Q: The target is a DUF2383 domain-containing protein from Alteromonadaceae, possibly just one domain of it, and the binder is a 63-residue minibinder.

Target: MSEADPRIVALEKQFSQLHVQLFDTFSHAQSAVMTVMQTGRDIDENHDDYTQLKRDFEVTVAMYPGSDQSMQRKIIATKELATNQQTSNVHLTQVWAAAVSALSCDRMLAMIPTDLQDNPDVAGELQHKRREHLAMWQERLENP

Starting design: SEKERLLRRIGILRRMIEFLKGNVKIMGLMLGKDNPKYKEQVAQVESLKAELSRVEAELRAVQ

Modelled complex:
Amino acid sequence: MSEADPRIVALEKQFSQLHVQLFDTFSHAQSAVMTVMQTGRDIDENHDDYTQLKRDFEVTVAMYPGSDQSMQRKIIATKELATNQQTSNVHLTQVWAAAVSALSCDRMLAMIPTDLQDNPDVAGELQHKRREHLAMWQERLENP
Amino acid sequence: SEKERLLRRIGILRRMIEFLKGNVKIMGLMLGKDNPKYKEQVAQVESLKAELSRVEAELRAVQ
Repeated sequence: MSEADPRIVALEKQFSQLHVQLFDTFSHAQSAVMTVMQTGRDIDENHDDYTQLKRDFEVTVAMYPGSDQSMQRKIIATKELATNQQTSNVHLTQVWAAAVSALSCDRMLAMIPTDLQDNPDVAGELQHKRREHLAMWQERLENP
Repeated sequence: SEKERLLRRIGILRRMIEFLKGNVKIMGLMLGKDNPKYKEQVAQVESLKAELSRVEAELRAVQ
């Protein structure tokens, strides 16, 4: 029965592609930290991981409709952190990756039709992931 | 000196292992623990632990 619903099949395909994109974003964030640990020096603004993660954040924010005030406050705080000269570039990459992850989970939940929102096989895991990524985003904003 | 080089390498490896252990948790959220990319990350952590043990043995040998 659930295998036959074309809306669920389409959502699973879209979510799978979005999770691969999130993994790639997160891999750039990991690479940035590993570079700093290996060299002992912060990355610069031209570093490939920095530019890619900044772009991922900007694209993801541009797609966010602004419907959740708490999300909007975290987006604003993230943009303000990026203008703070005391914030390391590698720390910015970690904040951007957390933001992209949380916002992408929120976006995926918003893609689910209303009559499917109560189906735990469709929405439940994403609600758990969104909560975990939001906590990570907040922690990184609070611990620069 | 050789001792100083080994101590720096041990420090780097320990920090890398702690960071990657945290990332493995996050990747489990993204992909699930049966995914090959997740399993590759677990293997990377184990490889770094083995390298740390080898370097610690080298340090003992030069002391």

How does the starting design sit on the target?

A: All structures and binding effects here are computed, and none has been tested experimentally. The binder's first helix makes most of the contact. Its M16, F19 and L20 cover a patch formed by target Q30, V33, M34 and M37, while its I26, M27 and M30 gather around target F26. Binder N23 hydrogen-bonds to target Q30, as does Q41 from the binder's second helix.

Q: The first trial is F19S/K37E. Binder F19 lies against target Q30, V33, M34 and M37, and K37, in the second helix, against target F23. Gain, loss or no change?

A: No change is predicted, so the starting sequence remains the working design. The pose shifts: S19 meets target Q94 and makes a backbone hydrogen bond with target R140, while E37 still touches target F23. New contacts from binder L13, M16 and L20 may make up for the missing ring.

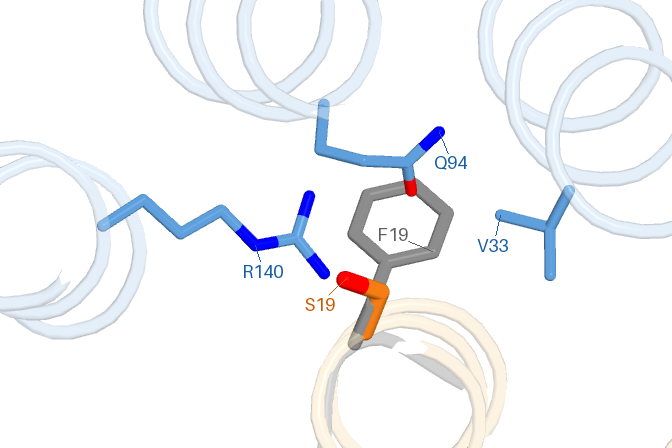
F19S near target V33, Q94 and R140, with the old binder laid onto the new pose, the old side chain gray, the new one orange and target residues blue. The close-ups each come from a single predicted structure, whose polar contacts are dashed; the text counts only contacts that most of the models share.

Q: R15, in the binder's first helix, only grazes target M37. If I order R15I, should I expect better or worse binding?

A: Worse; predicted binding drops. The variant cannot be placed reliably on the target, which so marginal a contact does not explain.

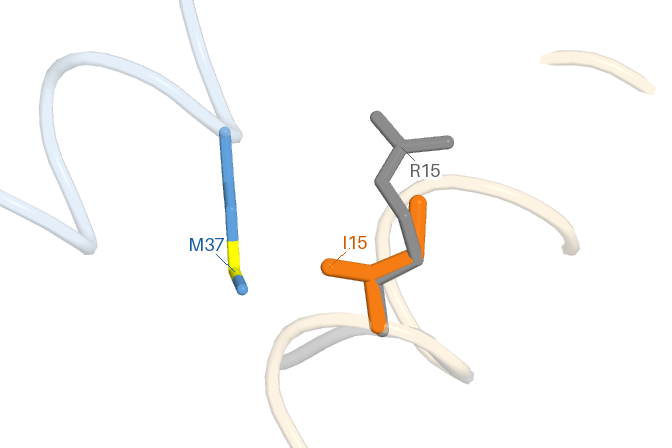
R15I laid onto the earlier pose, beside target M37.

Q: Binder I26 rests against target F26 and M136. Is I26M predicted to strengthen or weaken binding?

A: It is predicted to strengthen it greatly, and enters the working design. M26 keeps both partners and adds target E132 and H133, probably because a longer, unbranched side chain reaches further between the target's helices. The pose also shifts, bringing binder R9 into a hydrogen bond with the backbone of target M37.

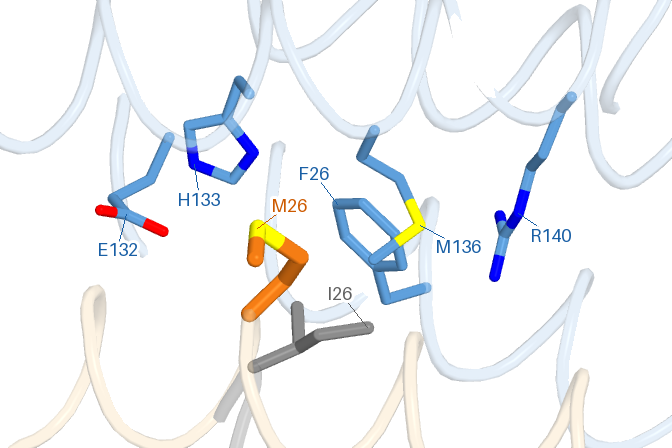
I26M among target F26, E132, H133 and M136.

Q: Binder F19 now touches target V33, H91 and Q94, L20 touches target Q30, V33 and M34, and M27 touches target F23, F26 and Q30. Gain, loss or no change from F19A/L20S/M27I?

A: A large predicted loss. A19 keeps target Q94, S20 hydrogen-bonds to target Q30, and I27 keeps target F23 and F26. Binder Q41 loses its bond to target Q30. Thinner hydrophobic cover over target V33 and M34 is a plausible cause, though no single substitution can be blamed.

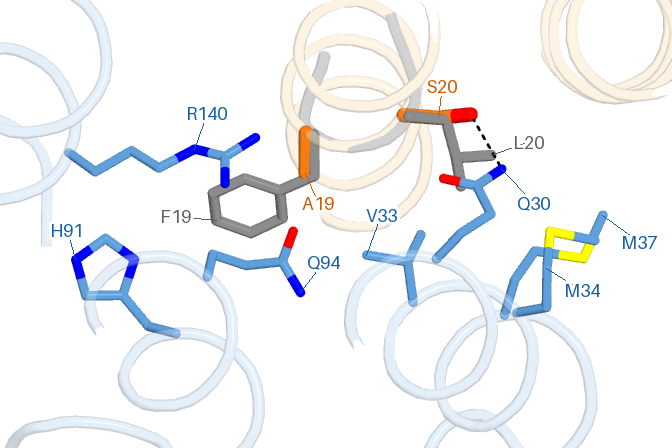
F19A and L20S with target Q30, V33, M34, H91 and Q94.

Q: Suppose I order F19I, replacing the ring that touches target V33, H91 and Q94. Better or worse than the working design?

A: Neither; predicted binding is about the same, and the substitution is not kept. I19 retains target Q94 and the backbone hydrogen bond with target R140, so the ring's other contacts seem dispensable.

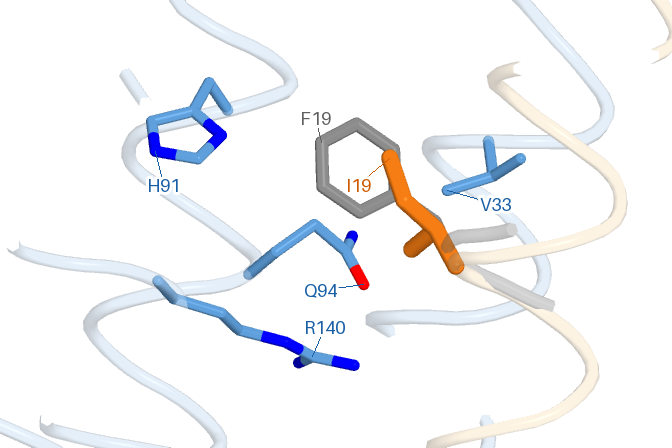
F19I with target V33, H91, Q94 and R140.

Q: Binder L20 covers target Q30, V33 and M34, and binder M30 meets target H19, L22 and F26. Does L20Q/M30F strengthen or weaken binding?

A: It is predicted to weaken it sharply. No dependable pose emerges, so this trial alone cannot show which substitution is responsible.

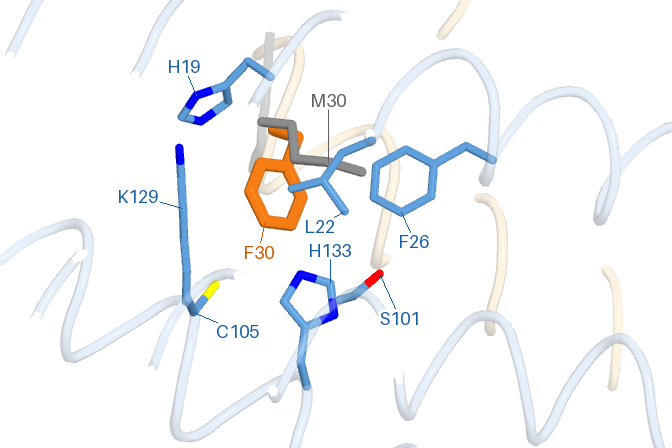
M30F among target H19, L22, F26, C105 and H133.

Q: F19I/L20Q replaces that same leucine along with the ring beside target Q94. Gain, loss or no change?

A: A predicted loss. I19 sits as it does on its own, and Q20 touches target Q30 and V33 but loses M34. Since F19I alone is neutral, L20Q is the likely cause: a polar amide probably suits this greasy patch less well than leucine.

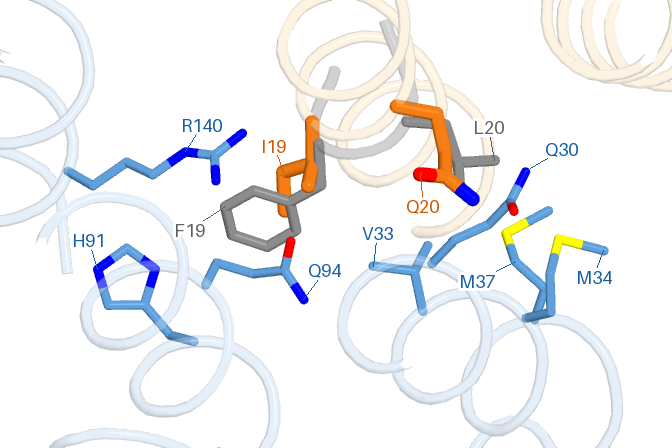
F19I and L20Q with target Q30, V33, M34 and Q94.

Q: Binder N23 touches target F26 and hydrogen-bonds to target Q30, Q94 and R140, a helical turn from binder F19. If I order F19I/N23S, is it better or worse?

A: Much worse; predicted binding falls and the pose becomes uncertain. With F19I tolerated alone, suspicion falls on serine, which may be too short to bridge those polar partners.

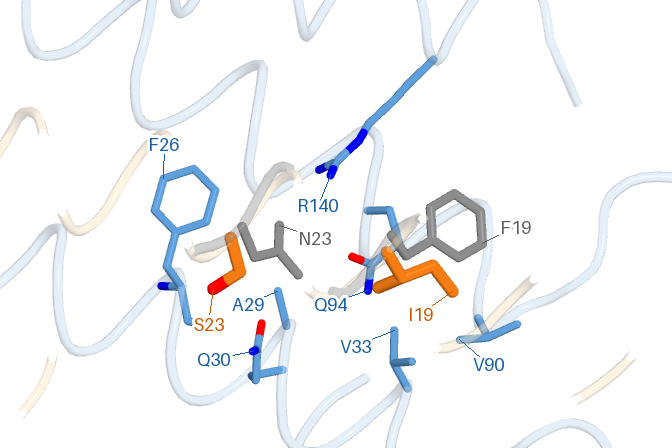
F19I and N23S laid onto the earlier pose, near target F26, Q30, Q94 and R140.

Q: Binder R9 bonds to the backbone of target M37, M26 lies among target F26, E132, H133 and M136, and L31 touches target F23. Does R9V/M26T/L31Q strengthen or weaken binding?

A: It is predicted to weaken it greatly, leaving no reliable placement. Threonine lacks methionine's reach, but any of the three substitutions could contribute.

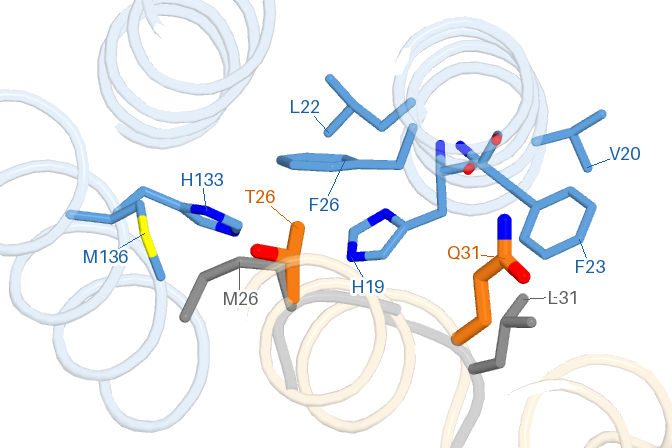
M26T and L31Q laid onto the earlier pose, near target F23, F26, H133 and M136.

Q: R9I changes only the arginine bonded to the backbone of target M37. Gain, loss or no change?

A: A large predicted loss, with no settled pose. Isoleucine's side chain cannot donate that hydrogen bond, which may help hold this end of the helix.

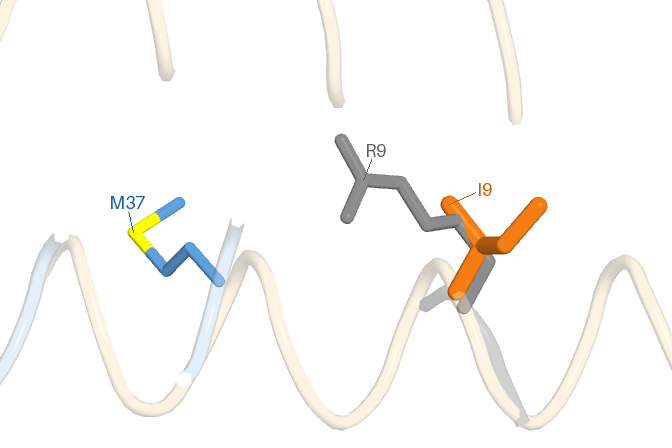
R9I laid onto the earlier pose, beside target M37.

Q: I am considering F19I/L29D/M30F. Binder F19 sits by target V33, H91 and Q94, L29 by target E132, and M30 by target H19, L22 and F26. Better or worse?

A: Better; predicted binding improves, and all three join the working design. I19 keeps target Q94 and R140. D29 hydrogen-bonds to target H133 and makes a backbone hydrogen bond with target K129, despite lying near the like-charged E132. F30 reaches target C105, M108 and H133. The ring plausibly fills this pocket more fully, but it also appears in the weaker L20Q/M30F, and its share cannot be separated from that of D29.

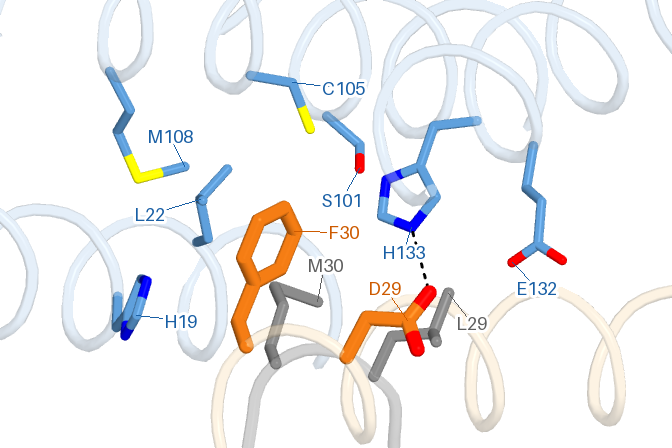
M30F and L29D with target H19, L22, C105, M108, E132 and H133.

Q: Binder E18 has no lasting contact with the target, and binder Q41 hydrogen-bonds to target Q30. Does E18K/Q41D strengthen or weaken binding?

A: It is predicted to strengthen it, and both are carried forward. K18 forms a salt bridge with target E139. D41 touches target Q30 without the hydrogen bond, and binder N23 loses its bond there too. Swapping a negative charge for a positive one near a glutamate is a likely benefit, though neither substitution is tried alone.

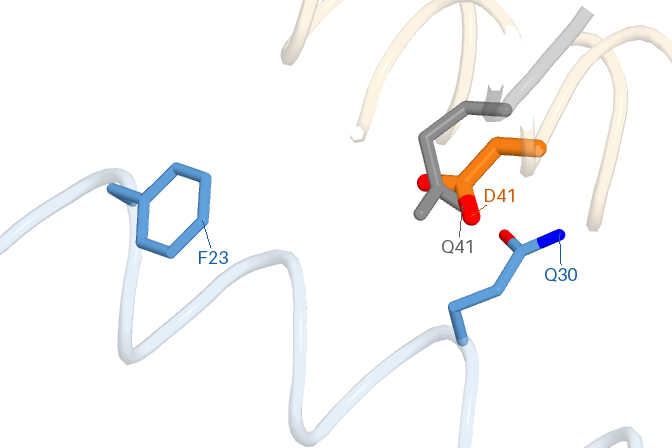
Q41D with target F23 and Q30.

Q: Binder R9 now only brushes target M37. Gain, loss or no change from R9Y?

A: A large predicted loss, and the variant finds no clear position. So faint a contact does not account for it, which suggests that the hydrogen bond may not fully explain R9I either.

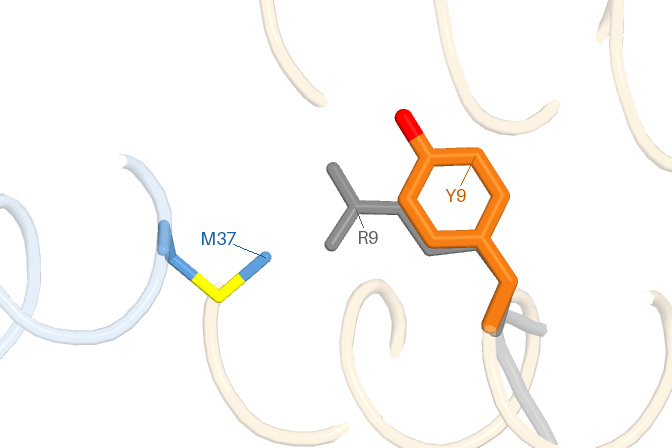
R9Y laid onto the earlier pose, beside target M37.

Q: Binder L13 touches target M37, M26 touches target F26, S101, H133 and M136, and D29 bonds to target K129 and H133. If I order L13H/M26I/D29P, is it better or worse?

A: Far worse; expected binding drops, with no trustworthy pose. Returning to isoleucine undoes an earlier gain, proline may distort the helix, and histidine is more polar than leucine. Their effects cannot be separated.

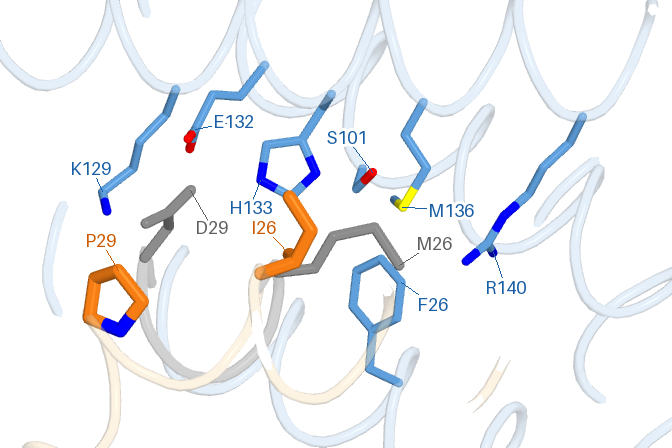
M26I and D29P with target F26, K129, H133 and M136.

Q: Binder K18 pairs with target E139, and binder L20 rests on target Q30 and V33. Does K18R/L20R strengthen or weaken binding?

A: It is predicted to weaken it severely. R18 keeps the salt bridge, while R20 hydrogen-bonds to target Q30 and touches V33 and M34. However, binder M27, K37 and Q44 lose their contacts with target F23, S27 and Q30, respectively. A bulky charge on the hydrophobic patch seems the likelier cause, though it is not isolated.

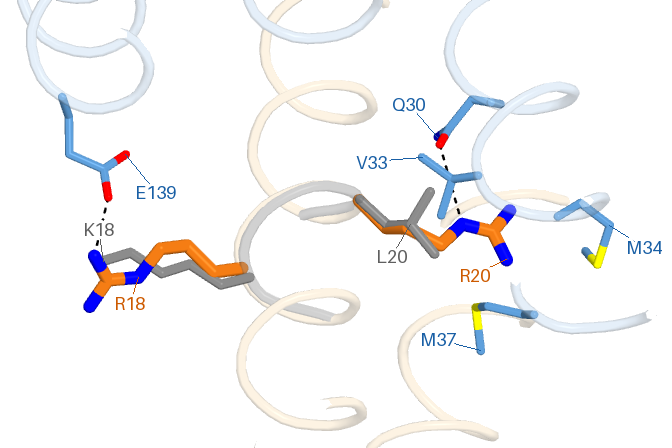
L20R and K18R with target Q30, V33, M34 and E139.

Q: K18E/F30M alters the lysine paired with target E139 and the ring among target H19, L22, F26, S101, C105, M108 and H133. Gain, loss or no change?

A: A large predicted loss, with the placement unresolved. Glutamate would probably repel target E139, and methionine may underfill the pocket. Either or both could matter.

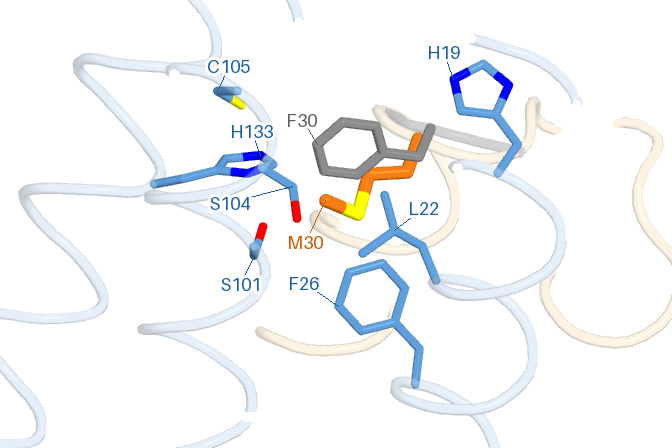
F30M laid onto the earlier pose, among target H19, L22, F26, C105 and H133.

Q: Binder F30 occupies that pocket, and binder K37 lies against target F23 and S27. Should I expect F30W/K37R to bind better or worse?

A: Neither; predicted binding is about the same, so the working design stands. W30 hydrogen-bonds to target S101 and reaches L18, S104 and K129, but gives up target H19 and H133. R37 adds hydrogen bonding to target S27. The gains and losses may cancel.

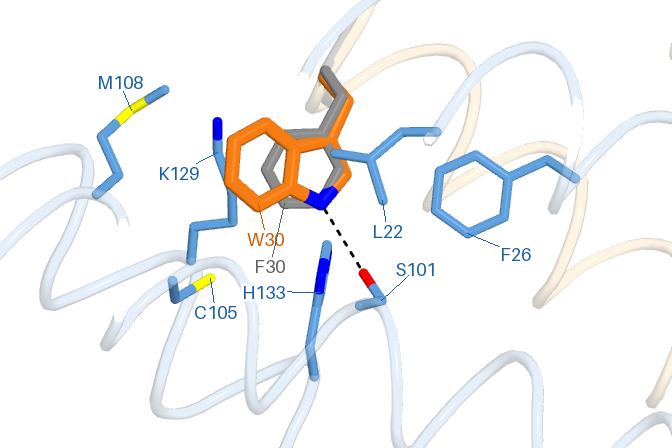
F30W among target L22, F26, S101, C105 and M108.

Q: Which design comes out best overall?

A: The one carrying E18K/F19I/I26M/L29D/M30F/Q41D. It is predicted to bind far better than the start, with a confidently modelled interface.

Final design: SEKERLLRRIGILRRMIKILKGNVKMMGDFLGKDNPKYKEDVAQVESLKAELSRVEAELRAVQ

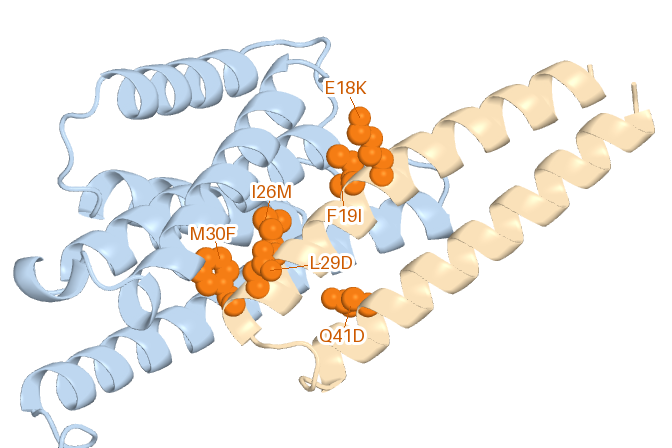
The final complex, with the target pale blue, the binder pale orange and side chains that differ from the start as orange spheres.

Q: What does this target want from a binder?

A: The predictions favor a helix with a hydrophobic face. That means a long, flexible methionine at binder position 26 against target F26, H133 and M136, leucine at 20 over target V33, and probably an aromatic ring at 30 beside target L22, C105 and M108. Position 19 accepts isoleucine as readily as phenylalanine.

Among polar residues, they favor asparagine at 23 for target Q94 and R140. A positive charge at 18 facing target E139 and aspartate at 29 beside target H133 also look useful, although each arrives with other substitutions.

They disfavor polar or charged side chains at 20, shorter ones at 23 or 26, and the hydrophobic or aromatic replacements tried for binder R9 and R15, two arginines that seem to matter more than their contacts suggest.